# Shaping a nanobody against NAD(P)H-dependent oxidoreductase subunit E

The target is subunit E of a bacterial NAD(P)H-dependent oxidoreductase, possibly just one domain of it.

Target sequence: MSKQFSKEKMDEYEEILTHFPNKKAALLPTLRLVEEEFGYVDTEGCKLVADLLGLSPAYVYGVLTFYTHYNREWHGR

The binder is a nanobody of 117 residues, numbered sequentially rather than by an antibody scheme.

Starting sequence: QVQLVESGGGLVQAGGSLRLSCAASGIISNLAYMAWYRQDPGKQRALVARITYGGNPNYDDSVKGRFTISRDNAKNTVHLQMNSLKPEDTAVYYCNALDTEELSKYWGQGTQVTVSS

Co-folded model of the target and the binder:
Amino acid sequence: MSKQFSKEKMDEYEEILTHFPNKKAALLPTLRLVEEEFGYVDTEGCKLVADLLGLSPAYVYGVLTFYTHYNREWHGR
Amino acid sequence: QVQLVESGGGLVQAGGSLRLSCAASGIISNLAYMAWYRQDPGKQRALVARITYGGNPNYDDSVKGRFTISRDNAKNTVHLQMNSLKPEDTAVYYCNALDTEELSKYWGQGTQVTVSS
């Protein structure tokens, strides 16, 4: 079952895109929108972001995994 | 560059149907979503429907259940099937697409839809 943004979150996504020069620069901000809408980012969330930005799901997942690794080590004390 | 050309507009009686088409040409592998907007005289363009590259549609409440957006990625086209048309649907309909490489929006020239009572 695929995840979909509400109309409100789609409007936020479109507004966010006006502040970034390209799809890769908008990636983390768009992942944050997924977290806001669904509470976390899972594989279906990565597929949604890949669809929204025209990136491969593997690329999105790789960025998310790298980011989560650094946050976990930083917060893991 | 992306060029958008709309077709399928015209005059139809209330309760009738029209199918709008929009063909995208140029460098189109990077279109994240395509959309239809409409503009009433004296008003700003308003979203009717949008669809992602993966086929995930999103509709304005006023057309939900009556209009269907679809996308043919092999032909680089987006369609709007408009059923159960009402005089209130009379407007100029614009095709819209977002290029993810430059995050630039492209607009077609618009097609007139007129629904007579």

The site on the target takes in an N-terminal strand (S2, Q4, F5), a helical stretch from K7 to L17, the segment from F20 to K23, and a helix end spanning D51 to G54.

Every structure and binding effect described here is computed, not measured. Each variant is built on the best design so far, called the incumbent, and compared with it. The starting design has no reliably predicted pose.

## The CDR2 and CDR3 loops

What happens when the binder takes N56F in CDR2 and S104K in CDR3?

Result: The pair is predicted to strengthen binding, and this variant becomes the incumbent. A credible pose emerges, with binder F56 lying against target Q4, while binder K104 finds no lasting partner. The ring plausibly offers a broader packing surface than asparagine, but the two changes cannot be credited separately.

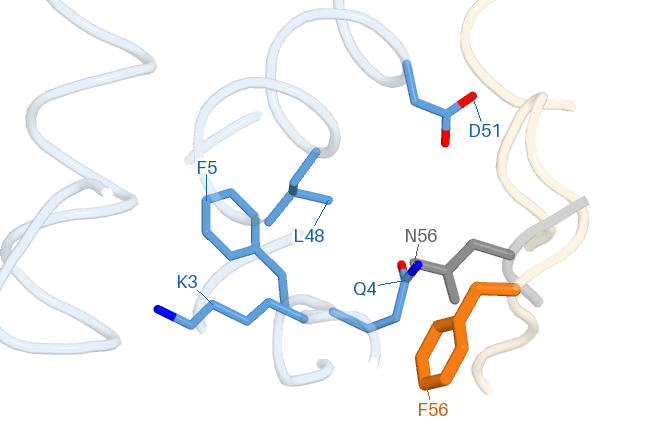
N56F near target Q4 and F5, with the old side chain in gray, the new one in orange and target residues in blue. These views use one predicted model apiece and draw its polar contacts as dashes; only those that persist from model to model count as bonds in the text.

How does CDR3 respond to L98Y together with T100S?

Result: The variant is predicted to bind far worse. In the incumbent, binder L98 rests on target L17, while binder T100 touches target K23 and L53 and hydrogen-bonds to their backbones. After the changes, no dependable pose remains. Tyrosine may be too bulky, or serine may offer too little packing surface.

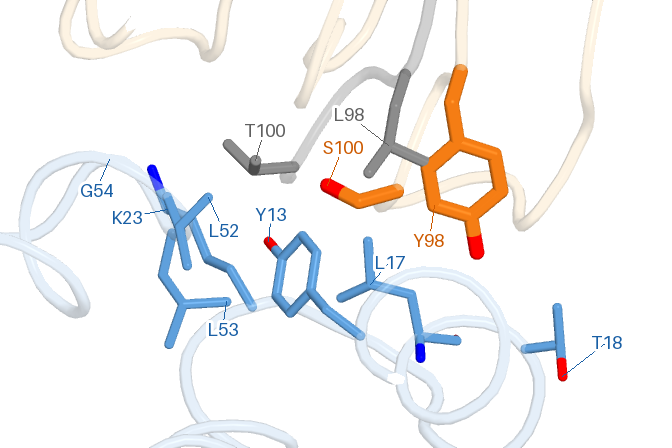
L98Y and T100S beside target L17, K23 and L53.

What if F56N in CDR2 is combined with E102Y in CDR3?

Result: This combination is computed to be unfavorable. The pose becomes uncertain, and the ring that covered target Q4 is gone. Binder E102 only grazes target P21 in the incumbent, so suspicion falls on position 56, although the new tyrosine could also interfere.

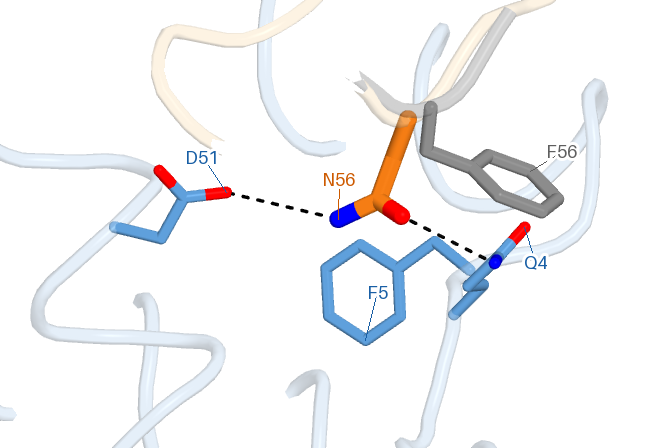
F56N near target Q4, F5 and D51.

## The helix face around target E14

What does K105M do in CDR3?

Result: This single change is predicted to weaken binding greatly. Binder K105 forms a salt bridge with target E14. Methionine has a similar reach but no charge, and with it the model cannot place the binder convincingly. The charge pairing therefore seems to help anchor the loop.

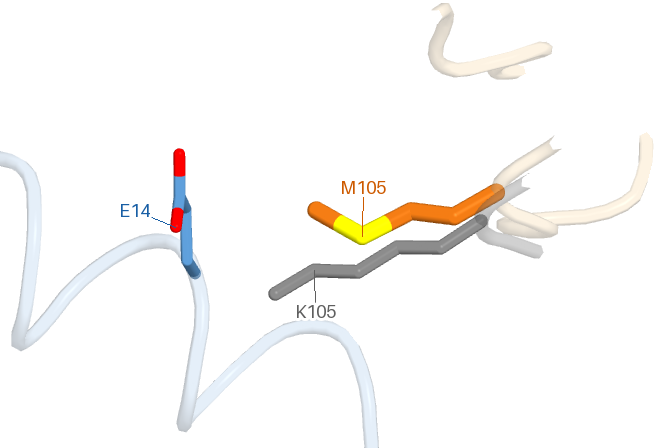
K105M opposite target E14.

And what of R50K, in CDR2?

Result: The exchange is computed to be strongly unfavorable. Binder R50 lies against target M10 and E14 and forms salt bridges with D11 and E14. Lysine keeps the charge, yet yields no trustworthy pose. Arginine's longer reach and broad guanidinium group probably let it engage both acids at once.

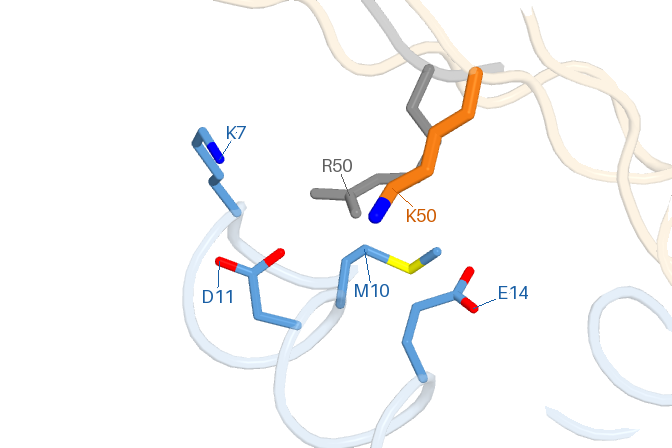
R50K among target K7, M10, D11 and E14.

How does Y33E in CDR1 fare?

Result: It is predicted to weaken binding. Binder Y33 packs against target Y13 and E14 and hydrogen-bonds to the latter. Glutamate leaves the pose unresolved, plausibly because it replaces that packing surface with a negative charge next to the target's own acid.

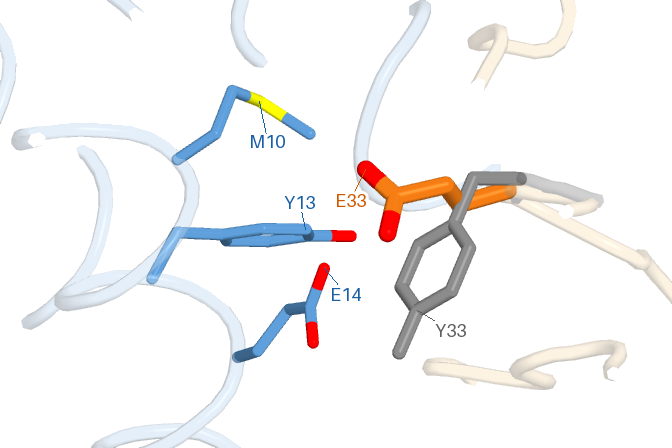
Y33E, laid onto the earlier design's pose, with target M10, Y13 and E14.

## Across CDR1 and CDR2

What follows from making Y53H and F56D together in CDR2?

Result: The variant is predicted to bind worse. Binder Y53 has only a glancing contact with target D51, whereas binder F56 sits firmly on target Q4. With both replaced, the placement is unreliable. This again fits a preference for a ring at position 56, without isolating it.

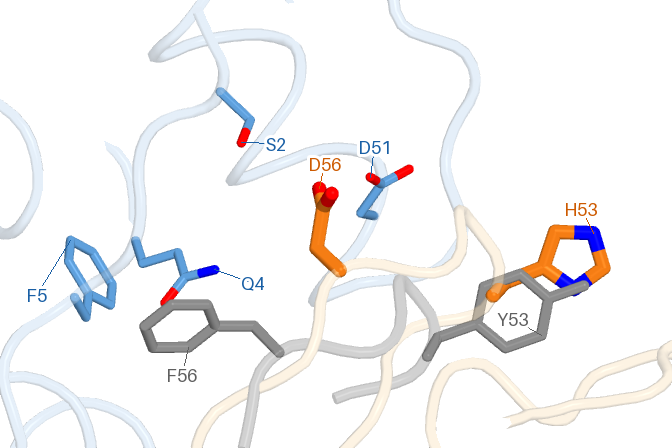
Y53H and F56D near target S2, Q4, F5 and D51.

Where does N30S in CDR1 leave the design?

Result: Predicted binding is essentially unchanged, so the incumbent stays. Binder N30 just brushes target G54, and serine makes no persistent contact. Binder F56 picks up target S2, with no clear benefit. Position 30 appears to be peripheral.

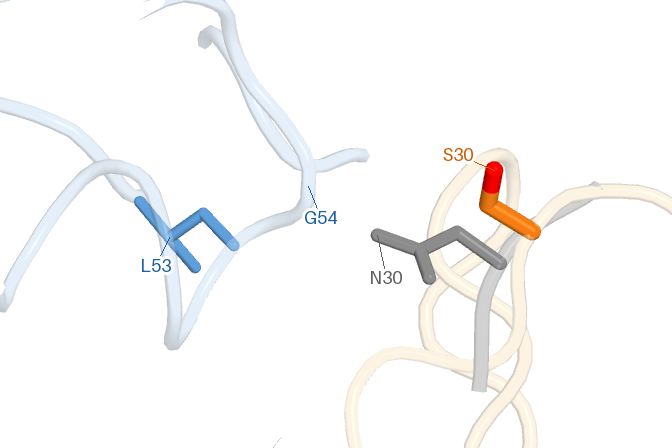
N30S near target L53 and G54.

What comes of pairing Y33I in CDR1 with F56Y in CDR2?

Result: Together they are predicted to strengthen binding greatly, and both pass into the new incumbent. Binder I33 gives up tyrosine's hydrogen bond to target E14 but still packs against Y13 and E14, and now reaches M10. Binder Y56 remains on target Q4. Elsewhere, binder E101 takes over from T100 in packing against target K23, and binder R50 stops packing on target E14 while keeping its salt bridges.

A compact hydrophobic side chain may fit this helix face more snugly, but the gain belongs to the pair.

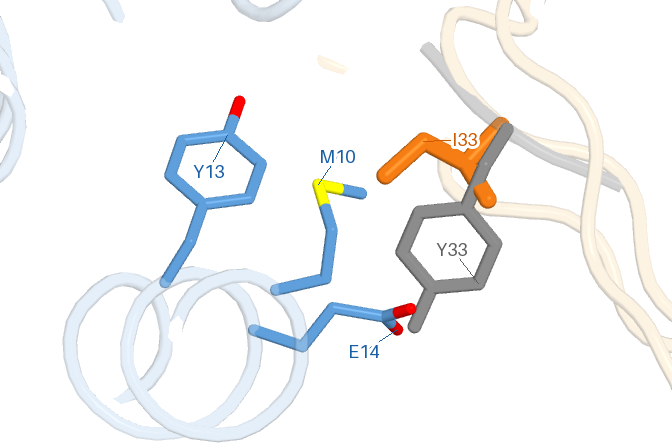
Y33I against target M10, Y13 and E14.

How does this incumbent respond to R50Y?

Result: The variant is predicted to bind much worse. Binder R50 sits near the like-charged target K7, but it also packs on M10 and pairs with D11 and E14. Tyrosine cannot form those salt bridges, and no convincing pose is found. Their value apparently outweighs any repulsion from target K7.

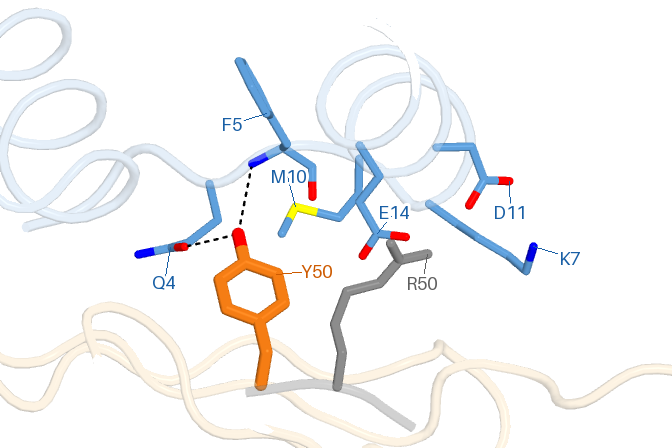
R50Y among target K7, M10, D11 and E14.

## The loops facing target Q4, E14 and L53

What is the effect of Y56F in CDR2 with T100N in CDR3?

Result: These changes are computed to be unfavorable. Either ring at binder position 56 packs on target Q4. The visible difference is at binder position 100, where threonine packs against target L53 and hydrogen-bonds to its backbone, while asparagine only skims K23, L53 and G54. Looser packing is a likely cost, though the lost tyrosine hydroxyl may also matter.

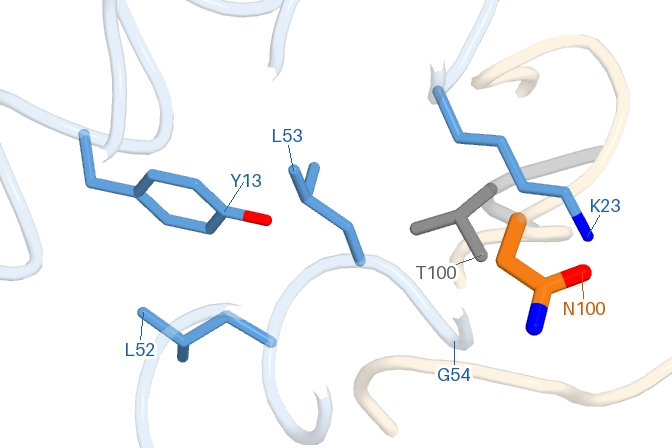
T100N near target K23, L53 and G54.

What if R50Y is accompanied by Y59F, also in CDR2?

Result: The pair is predicted to weaken binding severely. Binder R50's salt bridges to target D11 and E14 are removed, and the pose is again in doubt. Binder Y59 hardly meets target K7 in the incumbent. Since R50Y alone is already a large predicted loss, this says little about Y59F.

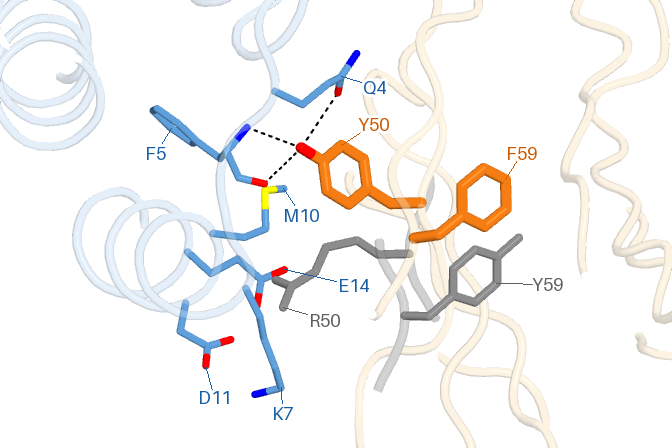
R50Y and Y59F with target K7, M10, D11 and E14.

How does T100V in CDR3 compare?

Result: The variant is predicted to bind better and becomes the incumbent. Valine has threonine's branched shape, with a methyl replacing the hydroxyl. It keeps the packing on target L53 while the hydrogen bond to that residue's backbone disappears. Elsewhere, binder I33 leaves target E14, and binder R50 no longer has its close like-charge encounter with target K7. Nonpolar packing seems worth more here than the hydrogen bond, which also fits the serine and asparagine variants.

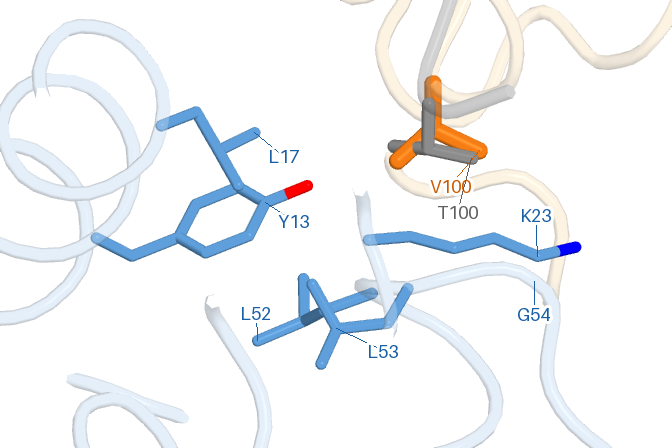
T100V beside target L17, K23, L52 and L53.

What happens with L31M in CDR1 and K105R in CDR3?

Result: This variant is computed to be unfavorable. Neither residue at binder position 31 holds a contact, and arginine preserves the salt bridge to target E14. Binder I33 regains its packing on target E14, but binder N58 loses a hydrogen bond to the backbone of target F5. A subtle shift in the pose may be responsible, and neither change can be singled out.

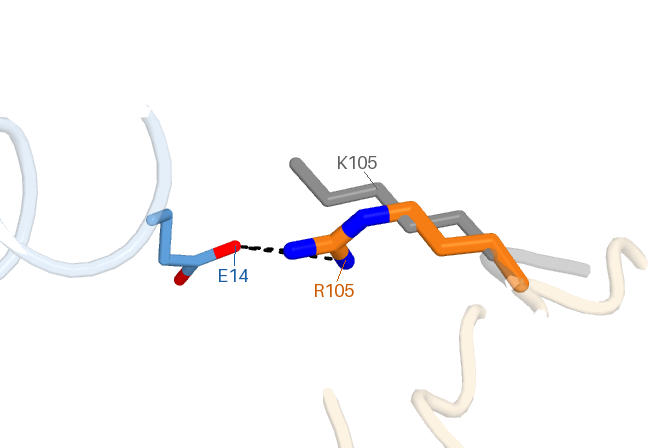
K105R opposite target E14.

And what if L31M comes with Y56F instead?

Result: The combination is predicted to weaken binding. Binder position 31 still has no steady partner, binder F56 covers target S2 and Q4 just as tyrosine does, and binder I33 gains contact with target M10. The contacts do not explain the loss. Both changes appear in other unfavorable pairs, but neither is tested alone.

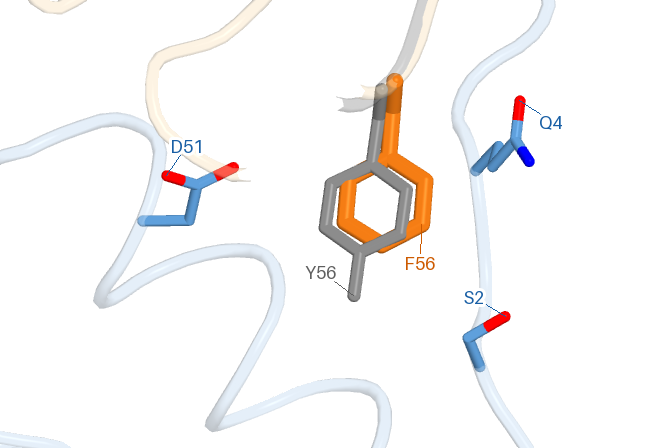
Y56F near target S2, Q4 and D51.

What do R50W and P57W do to CDR2?

Result: The variant is predicted to bind far worse. Binder W50 packs on target F5 and M10, but lacks arginine's salt bridges to D11 and E14 and its hydrogen bond to the K7 backbone. Binder W57 settles on target Q4, which proline only grazes.

The surrounding contacts rearrange: binder Y56 leaves target Q4 and hydrogen-bonds to target E44, and binder N58 leaves target K7 and M10. Binder I33 and T52 gain packing on target L52 and D51, respectively. The added packing apparently cannot make up for what is lost.

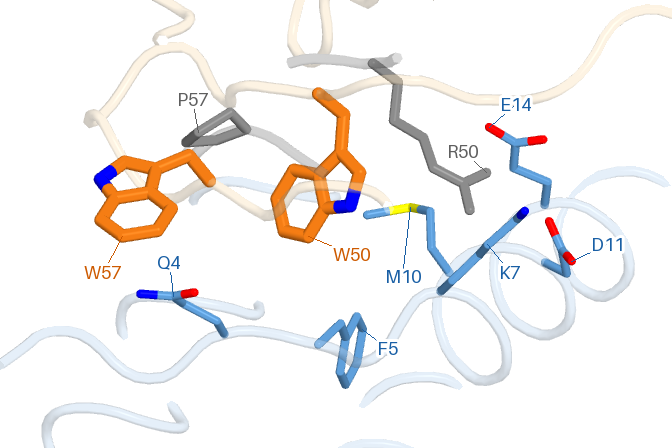
R50W and P57W with target Q4, F5, M10, D11 and E14.

What difference does E102A make in CDR3?

Result: The change is computed to be roughly neutral, and the incumbent stands. Neither glutamate nor alanine stays in touch with the target. Binder V100 gains contact with target L17, and binder L103 with target P21, to no clear advantage. The acid at position 102 seems dispensable.

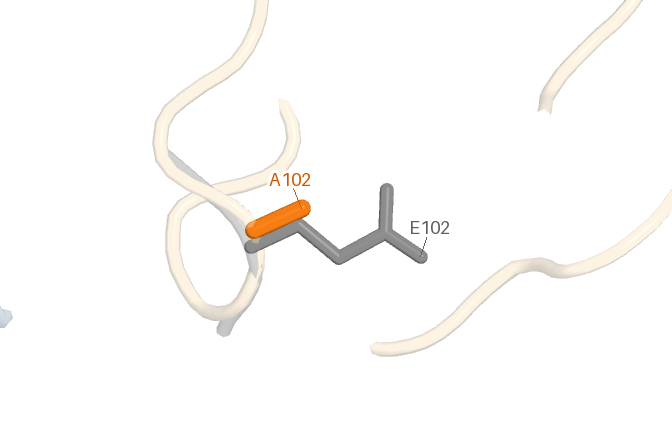
E102A, with no target residue close enough to be drawn.

## What this target wants from a binder

The best design overall is the T100V variant, carrying Y33I, N56Y, T100V and S104K relative to the start. It has a confidently modelled interface and is predicted to bind far better than the starting nanobody.

Final sequence: QVQLVESGGGLVQAGGSLRLSCAASGIISNLAIMAWYRQDPGKQRALVARITYGGYPNYDDSVKGRFTISRDNAKNTVHLQMNSLKPEDTAVYYCNALDVEELKKYWGQGTQVTVSS

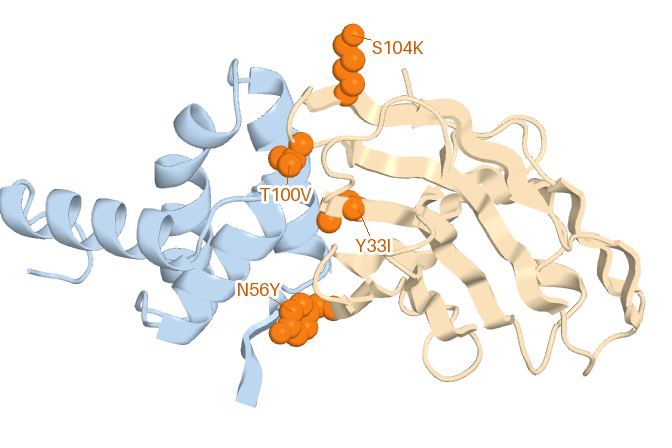
The whole final complex, with the target in pale blue, the binder in pale orange and side chains that differ from the start as orange spheres.

The predictions favor positive charges facing the target's acidic helix: arginine specifically at binder position 50, for target D11 and E14, and lysine at 105, for E14. Around these they favor nonpolar packing, with binder I33 on target Y13, L98 on L17 and V100 on L53. They also favor a ring at binder position 56 over target S2 and Q4, perhaps preferably tyrosine. Of these packing preferences, only valine at 100 is shown by a single change.

Other modelled contacts are untested. Binder T52 and the backbone of binder G54 hydrogen-bond to target D51, and binder N58 bonds to the target F5 backbone while packing on K7 and M10. Binder E101 forms a salt bridge with target K23, and binder L103 rests on target L17 and N22.

Binder positions 30 and 102 tolerate the small side chains tried. The predictions argue against replacing binder R50, even with lysine, against removing the charge at 105, and against an acid at 33. More tentatively, they disfavor serine or asparagine at 100, small polar residues at 56 and methionine at 31.